# Reshaping a nanobody against the acetolactate synthase small subunit

The starting design is a 117-residue nanobody that has no well-defined position on its target, the small subunit of acetolactate synthase from Gammaproteobacteria.

Target sequence: MRRILSVLLENESGALSRVIGLFSQRGYNIESLTVAPTDDPTLSRMTIQTVGDEKVLEQIEKQLHKLVDVLRVSELGQGAHVRGKSCW

Starting nanobody: QVQLVESGGGLVQAGGSLRLSCAASGIILSDYSVAWYRQDPGKQRALVARISRRGSTYYDDSVKGRFTISRDNAKNTVHLQMNSLKPEDTAVYYCNALGPYPDDDYWGQGTQVTVSS

The predicted pose of the binder on its target:
Amino acid sequence: MRRILSVLLENESGALSRVIGLFSQRGYNIESLTVAPTDDPTLSRMTIQTVGDEKVLEQIEKQLHKLVDVLRVSELGQGAHVRGKSCW
Amino acid sequence: QVQLVESGGGLVQAGGSLRLSCAASGIILSDYSVAWYRQDPGKQRALVARISRRGSTYYDDSVKGRFTISRDNAKNTVHLQMNSLKPEDTAVYYCNALGPYPDDDYWGQGTQVTVSS
């Protein structure tokens, strides 16, 4: 199952490398990865498309939060994906 | 209950200095990316300075060399040292903390800084 993570990163040297290293070390899938600036020049948003079940995704989220450069992790499509859509 | 309280604002002559403090309760500021914003009358809040959880600092070009952001983790506070103040620095200054949990975006009530010529 494809899952999309939105990661808010502090713009520190090596931040991207550490996230990629985590995925590589643990064998997590990366279907795609993009990094875009935010309106705060000290923060970037990384979008990671991966494949896994709920258990794998929970593990990925927990491991990402251990990285000092990772400020926030959210899964898109659990509420944050409801752009311009009234579901209720 | 999370609360951020700014202090240290006031009236000062141009060329003077002020030291703002942001004291937190309900959170540990060392886990947060902390910033100072300011709001001019009738305008949106603008980022002045930010200190990351690692201690890296950012300053808006208009304050570089004059302002210094710092942490005191033992006191659970963040400071903004403002030197060589100009009338253009007159604004309400707000403390902001961004944390690791969803909706973990906290703001203080603000402290007025007024710089007279």

All structures and outcomes here are computed, and none has been checked in the lab. Numbering is sequential along each chain, with no antibody scheme. Mutations are always in the nanobody, mostly likely places to meet a target being its three binding loops, CDR1 to CDR3. Each variant is built on the running best and compared with it.

## What follows from proline 100 to leucine and aspartate 104 to leucine?

Prediction: The variant ranks lower. Two extra hydrophobic side chains in CDR3 leave the nanobody unplaced, so there are no reliable contacts to explain the drop.

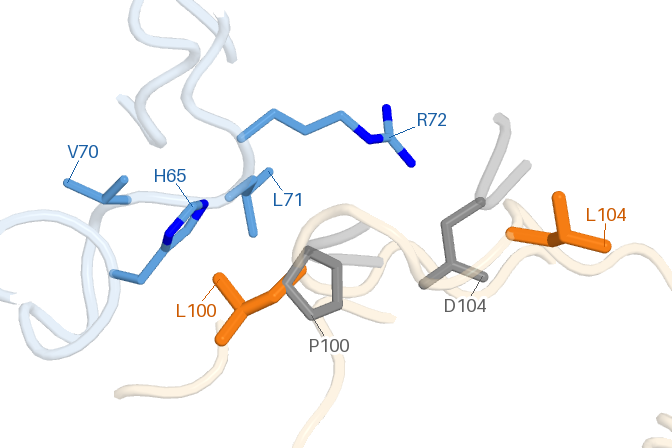
Leucines 100 and 104 near target His65, Leu71 and Arg72, with old side chains gray, new ones orange and target residues blue. In every panel, a dashed line is a polar contact in that particular model; the text follows the consensus of the predictions, so the two can differ.

## How do arginine 53 to leucine and arginine 54 to tyrosine fare?

Prediction: Binding is expected to weaken. CDR2 gives up two positive charges and still finds no definite site.

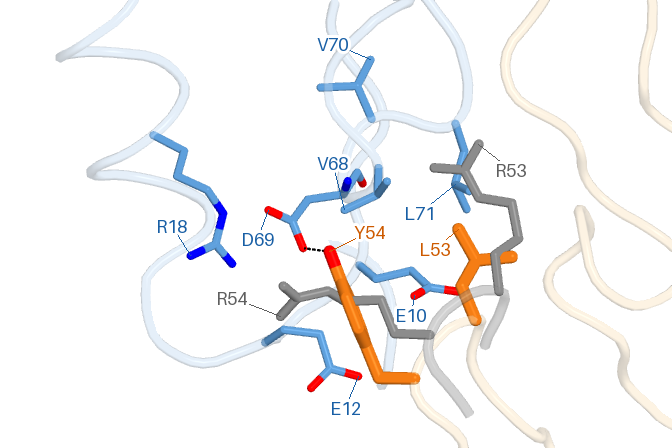
Leucine 53 and tyrosine 54 with target Glu10, Glu12 and Asp69.

## What about arginine 50 to glutamine, tyrosine 58 to isoleucine and glycine 99 to glutamine?

Prediction: This trio also ranks lower. CDR2 loses a charge and a ring, CDR3 loses a flexible glycine, and the placement stays uncertain.

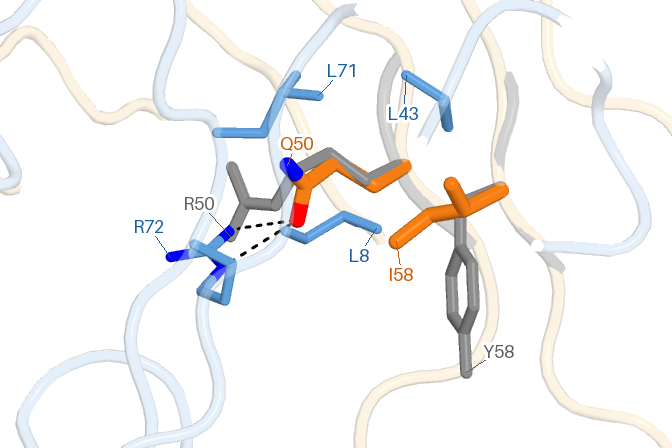
Glutamine 50 and isoleucine 58 with target Leu8, Leu43 and Leu71, the old binder laid onto the new pose.

## What comes of arginine 53 to isoleucine and proline 100 to isoleucine?

Prediction: The variant is predicted to bind more weakly. Branched hydrophobic side chains in CDR2 and CDR3 produce no dependable interface.

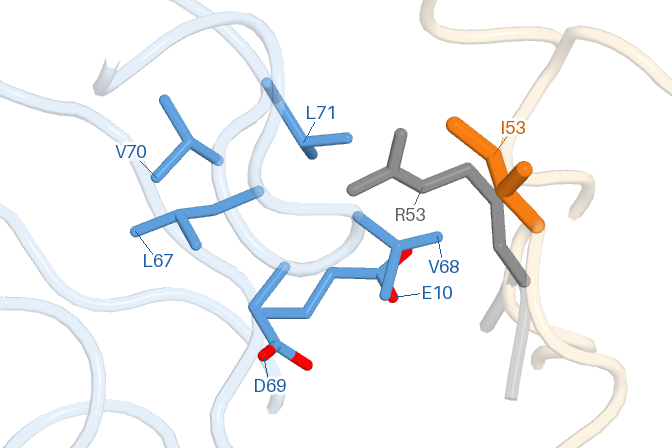
Isoleucine 53 with target Glu10, Val68 and Val70.

## Where do serine 33 to valine and aspartate 104 to leucine lead?

Prediction: They rank below the start, which remains the running best. With these polar groups gone from CDR1 and CDR3, the pose is still unresolved.

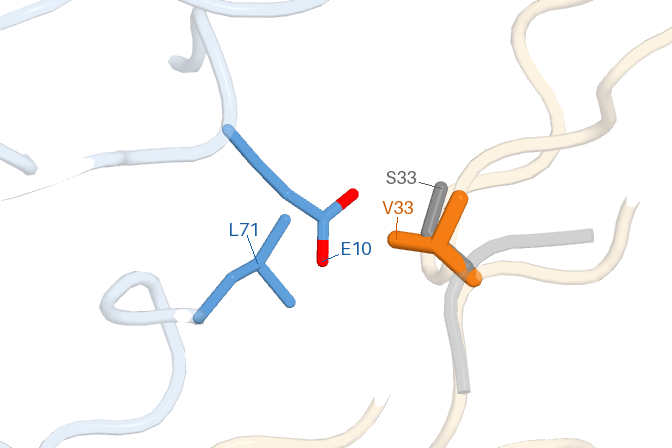
Valine 33 with target Glu10 and Leu71.

## What happens with tyrosine 58 to tryptophan and proline 100 to glutamine?

Prediction: The variant is predicted to bind more tightly and becomes the running best. A defined pose appears. In CDR2, the broad ring of Trp58 rests against target Pro41 and Thr42. In CDR3, Gln100 hydrogen bonds to target His65 and the Val70 backbone, and leans on Leu71. Unlike proline, glutamine can donate hydrogen bonds, which may help, although either mutation could be responsible.

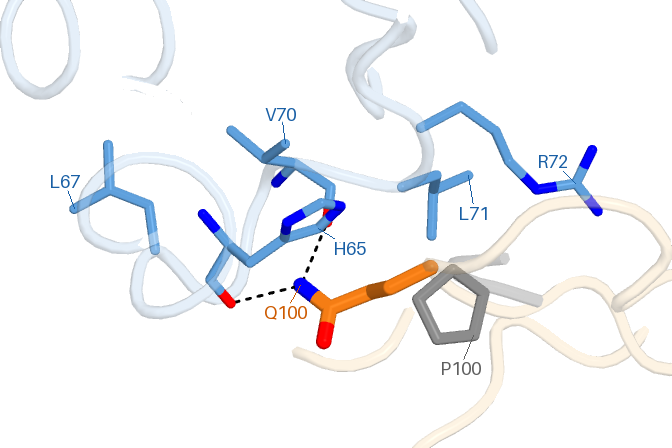
Glutamine 100 with target His65, Val70 and Leu71.

## How do serine 56 to aspartate and glycine 99 to tyrosine compare?

Prediction: They rank far lower, and the pose is lost. In the running best, CDR2's Ser56 hydrogen bonds to target Glu12, and the backbone of CDR3's Gly99 to target Arg72. Aspartate may repel that glutamate, while tyrosine may crowd the loop.

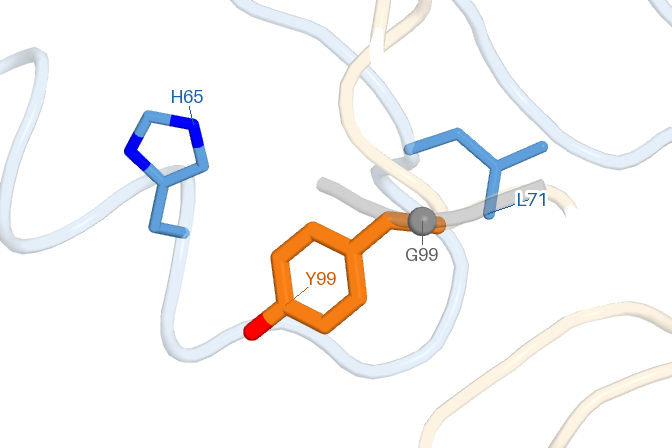
Tyrosine 99 with target His65 and Leu71, the variant laid onto the earlier pose.

## What is the effect of arginine 50 to histidine and aspartate 104 to glycine?

Prediction: Modelled binding is much weaker, with no settled placement. Arg50 in CDR2 had formed a salt bridge with target Asp40 and a hydrogen bond with Thr42, which the shorter, mostly neutral histidine probably cannot match. The backbone bond from CDR3's Asp104 to target Arg72 also goes.

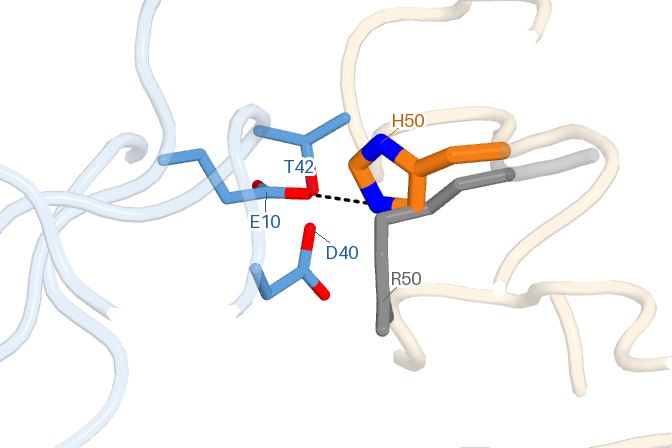
Histidine 50 with target Glu10, Asp40 and Thr42.

## What do arginine 53 to lysine, serine 56 to threonine and glycine 99 to asparagine do?

Prediction: This variant ranks higher and is carried forward. The CDR2 changes conserve their chemistry. Lys53 keeps its backbone bond to target Glu10 and its bonds to the Val68 and Val70 backbones, and now also touches Leu71. Thr56 still bonds to target Glu12.

In CDR3, Asn99 only grazes target Val70 and Leu71, losing the bond to Arg72, and Gln100 drops hydrogen bonds to target His65 and Val70. The contacts do not readily explain the gain.

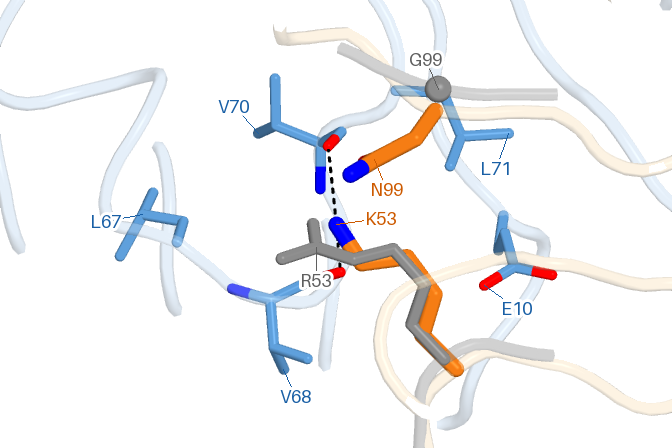
Lysine 53 and asparagine 99 with target Glu10, Val68, Val70 and Leu71.

## What if lysine 53 to arginine joins glutamine 100 to proline?

Prediction: Restoring these two starting residues ranks far lower and leaves the nanobody adrift. Arg53 suited an earlier pose, so suspicion falls on proline, which could disrupt the backbone hydrogen bond between Gln100 and target Leu71. This pairing cannot confirm that.

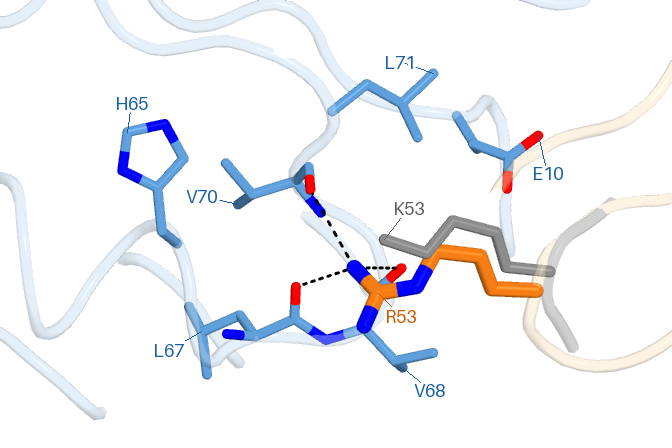
Arginine 53 with target Glu10, Val68 and Val70.

## How do leucine 98 to proline and tyrosine 101 to methionine turn out?

Prediction: The variant is predicted to bind much more weakly, with no clear pose. In CDR3, Leu98 had nestled against target Leu71, while Tyr101 touched and hydrogen bonded to target His65. Proline may distort the loop as well as remove a hydrophobic partner.

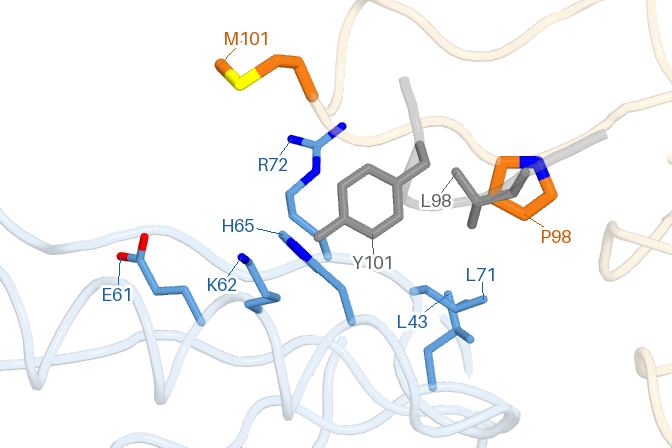
Proline 98 and methionine 101 with target His65 and Leu71, the variant laid onto the earlier pose.

## What results from arginine 50 to leucine and aspartate 103 to alanine?

Prediction: The ranking is essentially unchanged, and the running best stays. Two salt bridges vanish, from Arg50 to target Asp40 and from CDR3's Asp103 to target Arg72. The nanobody sits differently, with Leu50 against target Leu71 and Arg72 and Ala103 making no lasting contact. The new arrangement may offset the losses.

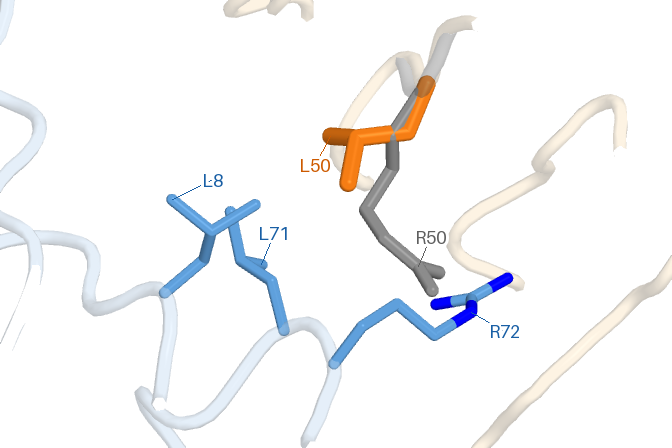
Leucine 50 with target Leu8, Leu71 and Arg72, the old binder laid onto the new pose.

## What about serine 33 to tyrosine, serine 52 to threonine and threonine 56 to asparagine?

Prediction: The variant ranks far lower and loses its footing. Ser33 had hydrogen bonded to target Glu10 beside Leu71, while CDR2's Ser52 and Thr56 both bonded to target Glu12. The replacements can all form hydrogen bonds, but their added bulk may spoil the fit.

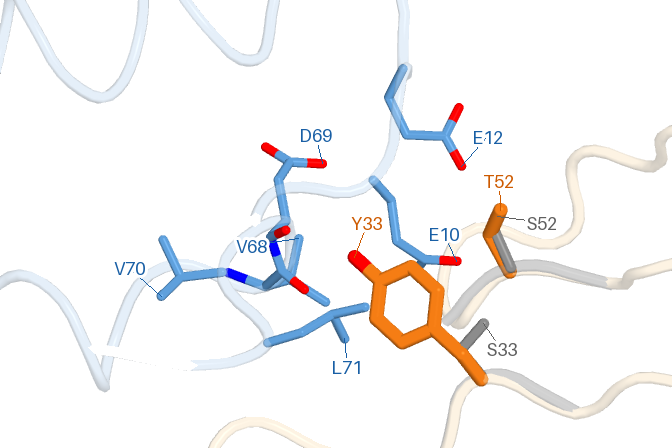
Tyrosine 33 and threonine 52 with target Glu10, Glu12 and Leu71, the variant laid onto the earlier pose.

## Where do asparagine 99 to glycine and glutamine 100 to glycine take the design?

Prediction: Tighter binding is expected, making this the running best. Gly99 merely brushes target Leu71, and Gly100 trades glutamine's closer contacts for a light touch on His65 and Leu71. Further along CDR3, Asp103 gains a hydrogen bond to the target's Val73 backbone and Asp105 a salt bridge with Arg72. A more flexible loop may let them settle, outweighing the lost bond from Lys53 to target Val70.

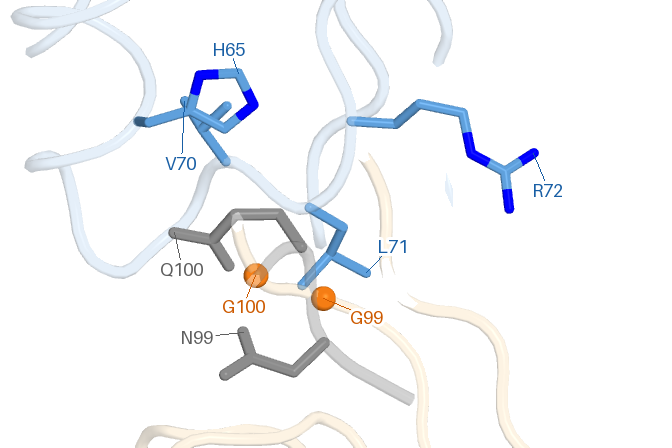
Glycines 99 and 100 with target His65, Leu71 and Arg72.

## How do serine 33 to isoleucine and aspartate 103 to glycine perform?

Prediction: They rank far lower, with no reliable pose. Isoleucine lacks a hydroxyl for target Glu10, and glycine removes the side chain that lay against target Arg72 and reached the Val73 backbone. Either loss could matter.

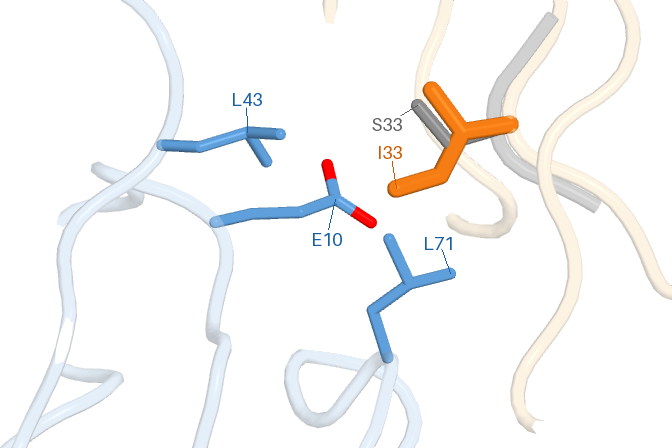
Isoleucine 33 with target Glu10, Leu43 and Leu71.

## What follows from serine 33 to asparagine and arginine 54 to threonine?

Prediction: Computed binding weakens sharply and the interface dissolves. Asparagine is polar but may be too large for serine's spot by target Glu10. Arg54, despite lying near the like charge of target Arg18, had rested on Glu12 and Val68 and formed a salt bridge with Asp69. Threonine has neither its charge nor its reach.

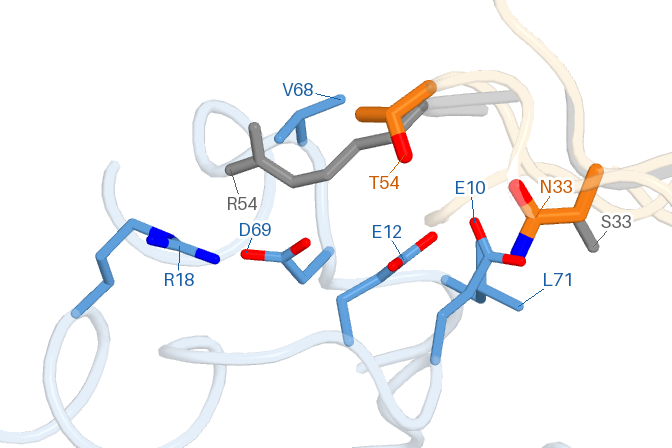
Asparagine 33 and threonine 54 with target Glu10, Glu12 and Asp69, the variant laid onto the earlier pose.

## What happens with tyrosine 101 to alanine and proline 102 to threonine?

Prediction: The variant ranks higher and takes over as the running best. Ala101 only skims target His65, where tyrosine had pressed against it, and neither residue at 102 holds a target contact. The contacts at these positions do not explain the gain, though a less constrained CDR3 might.

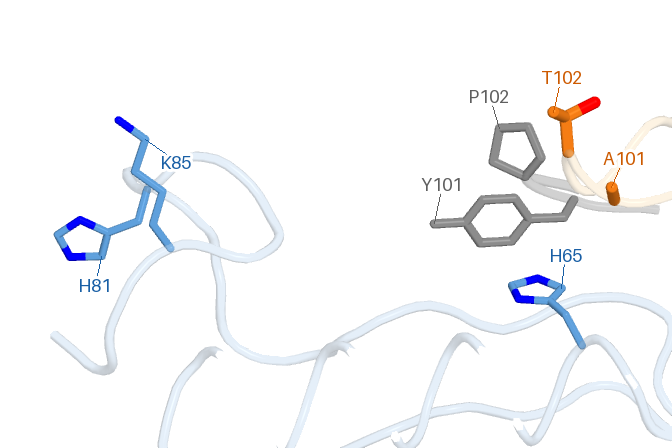
Alanine 101 and threonine 102 with target His65, His81 and Lys85.

## What comes of lysine 53 to aspartate and glycine 99 to arginine?

Prediction: The variant is predicted to bind far more weakly and has no definite placement. Lys53 had bonded to target Glu10 and the Val68 backbone. Aspartate brings negative charge to this acidic patch, and arginine may crowd target Leu71, which glycine only brushed.

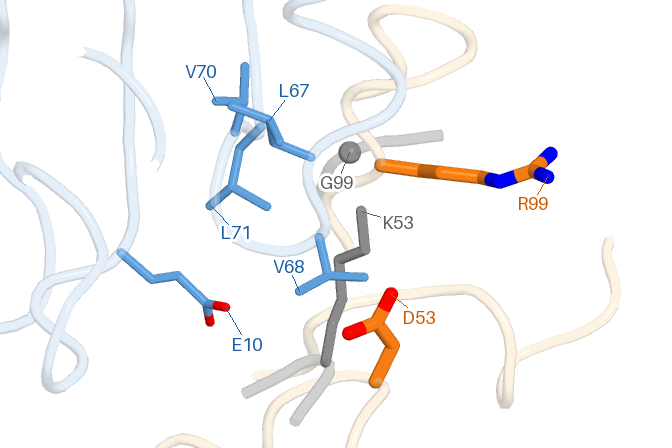
Aspartate 53 and arginine 99 with target Glu10, Val68 and Leu71.

## What this target wants

The best design overall carries lysine 53, threonine 56, tryptophan 58, glycine 100, alanine 101 and threonine 102. It ranks far higher than the start, and its predicted interface is moderately confident.

Final nanobody: QVQLVESGGGLVQAGGSLRLSCAASGIILSDYSVAWYRQDPGKQRALVARISKRGTTWYDDSVKGRFTISRDNAKNTVHLQMNSLKPEDTAVYYCNALGGATDDDYWGQGTQVTVSS

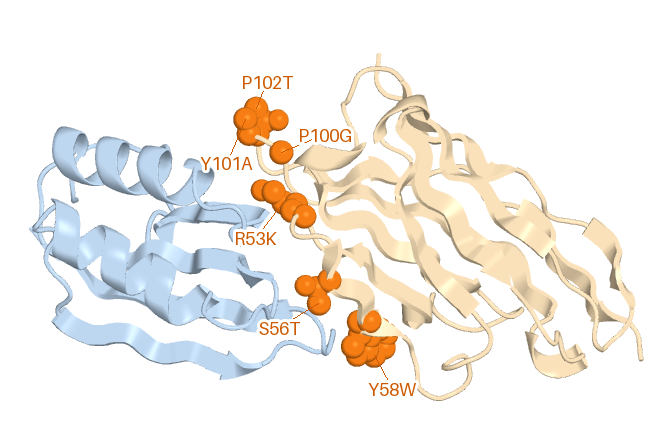
The final complex, with the target pale blue, the nanobody pale orange and side chains that differ from the start as orange spheres.

The predictions favor hydrogen bond donors and positive charge facing the target's acidic residues. The nanobody's small hydroxyl-bearing Ser33 meets target Glu10, while Ser52 and Thr56 meet Glu12. Its long, basic Arg54 pairs with target Asp69, Lys53 reaches the Val68 backbone, and Arg50 and framework Tyr37 engage Asp40.

Hydrophobic contact is localized, with Trp58 on target Pro41 and Thr42, and Leu98 on target Leu71. In CDR3, the predictions favor small residues at 99 to 101, followed by acidic ones: Asp103 bonds to target His65 and the Val73 backbone, and Asp105 pairs with target Arg72.

They disfavor variants with larger side chains at 33, aspartate at 53 or 56, a short side chain at 54, proline at 98 or 100, or tyrosine or arginine at 99. Every mutation came with at least one other, so these preferences remain inferences.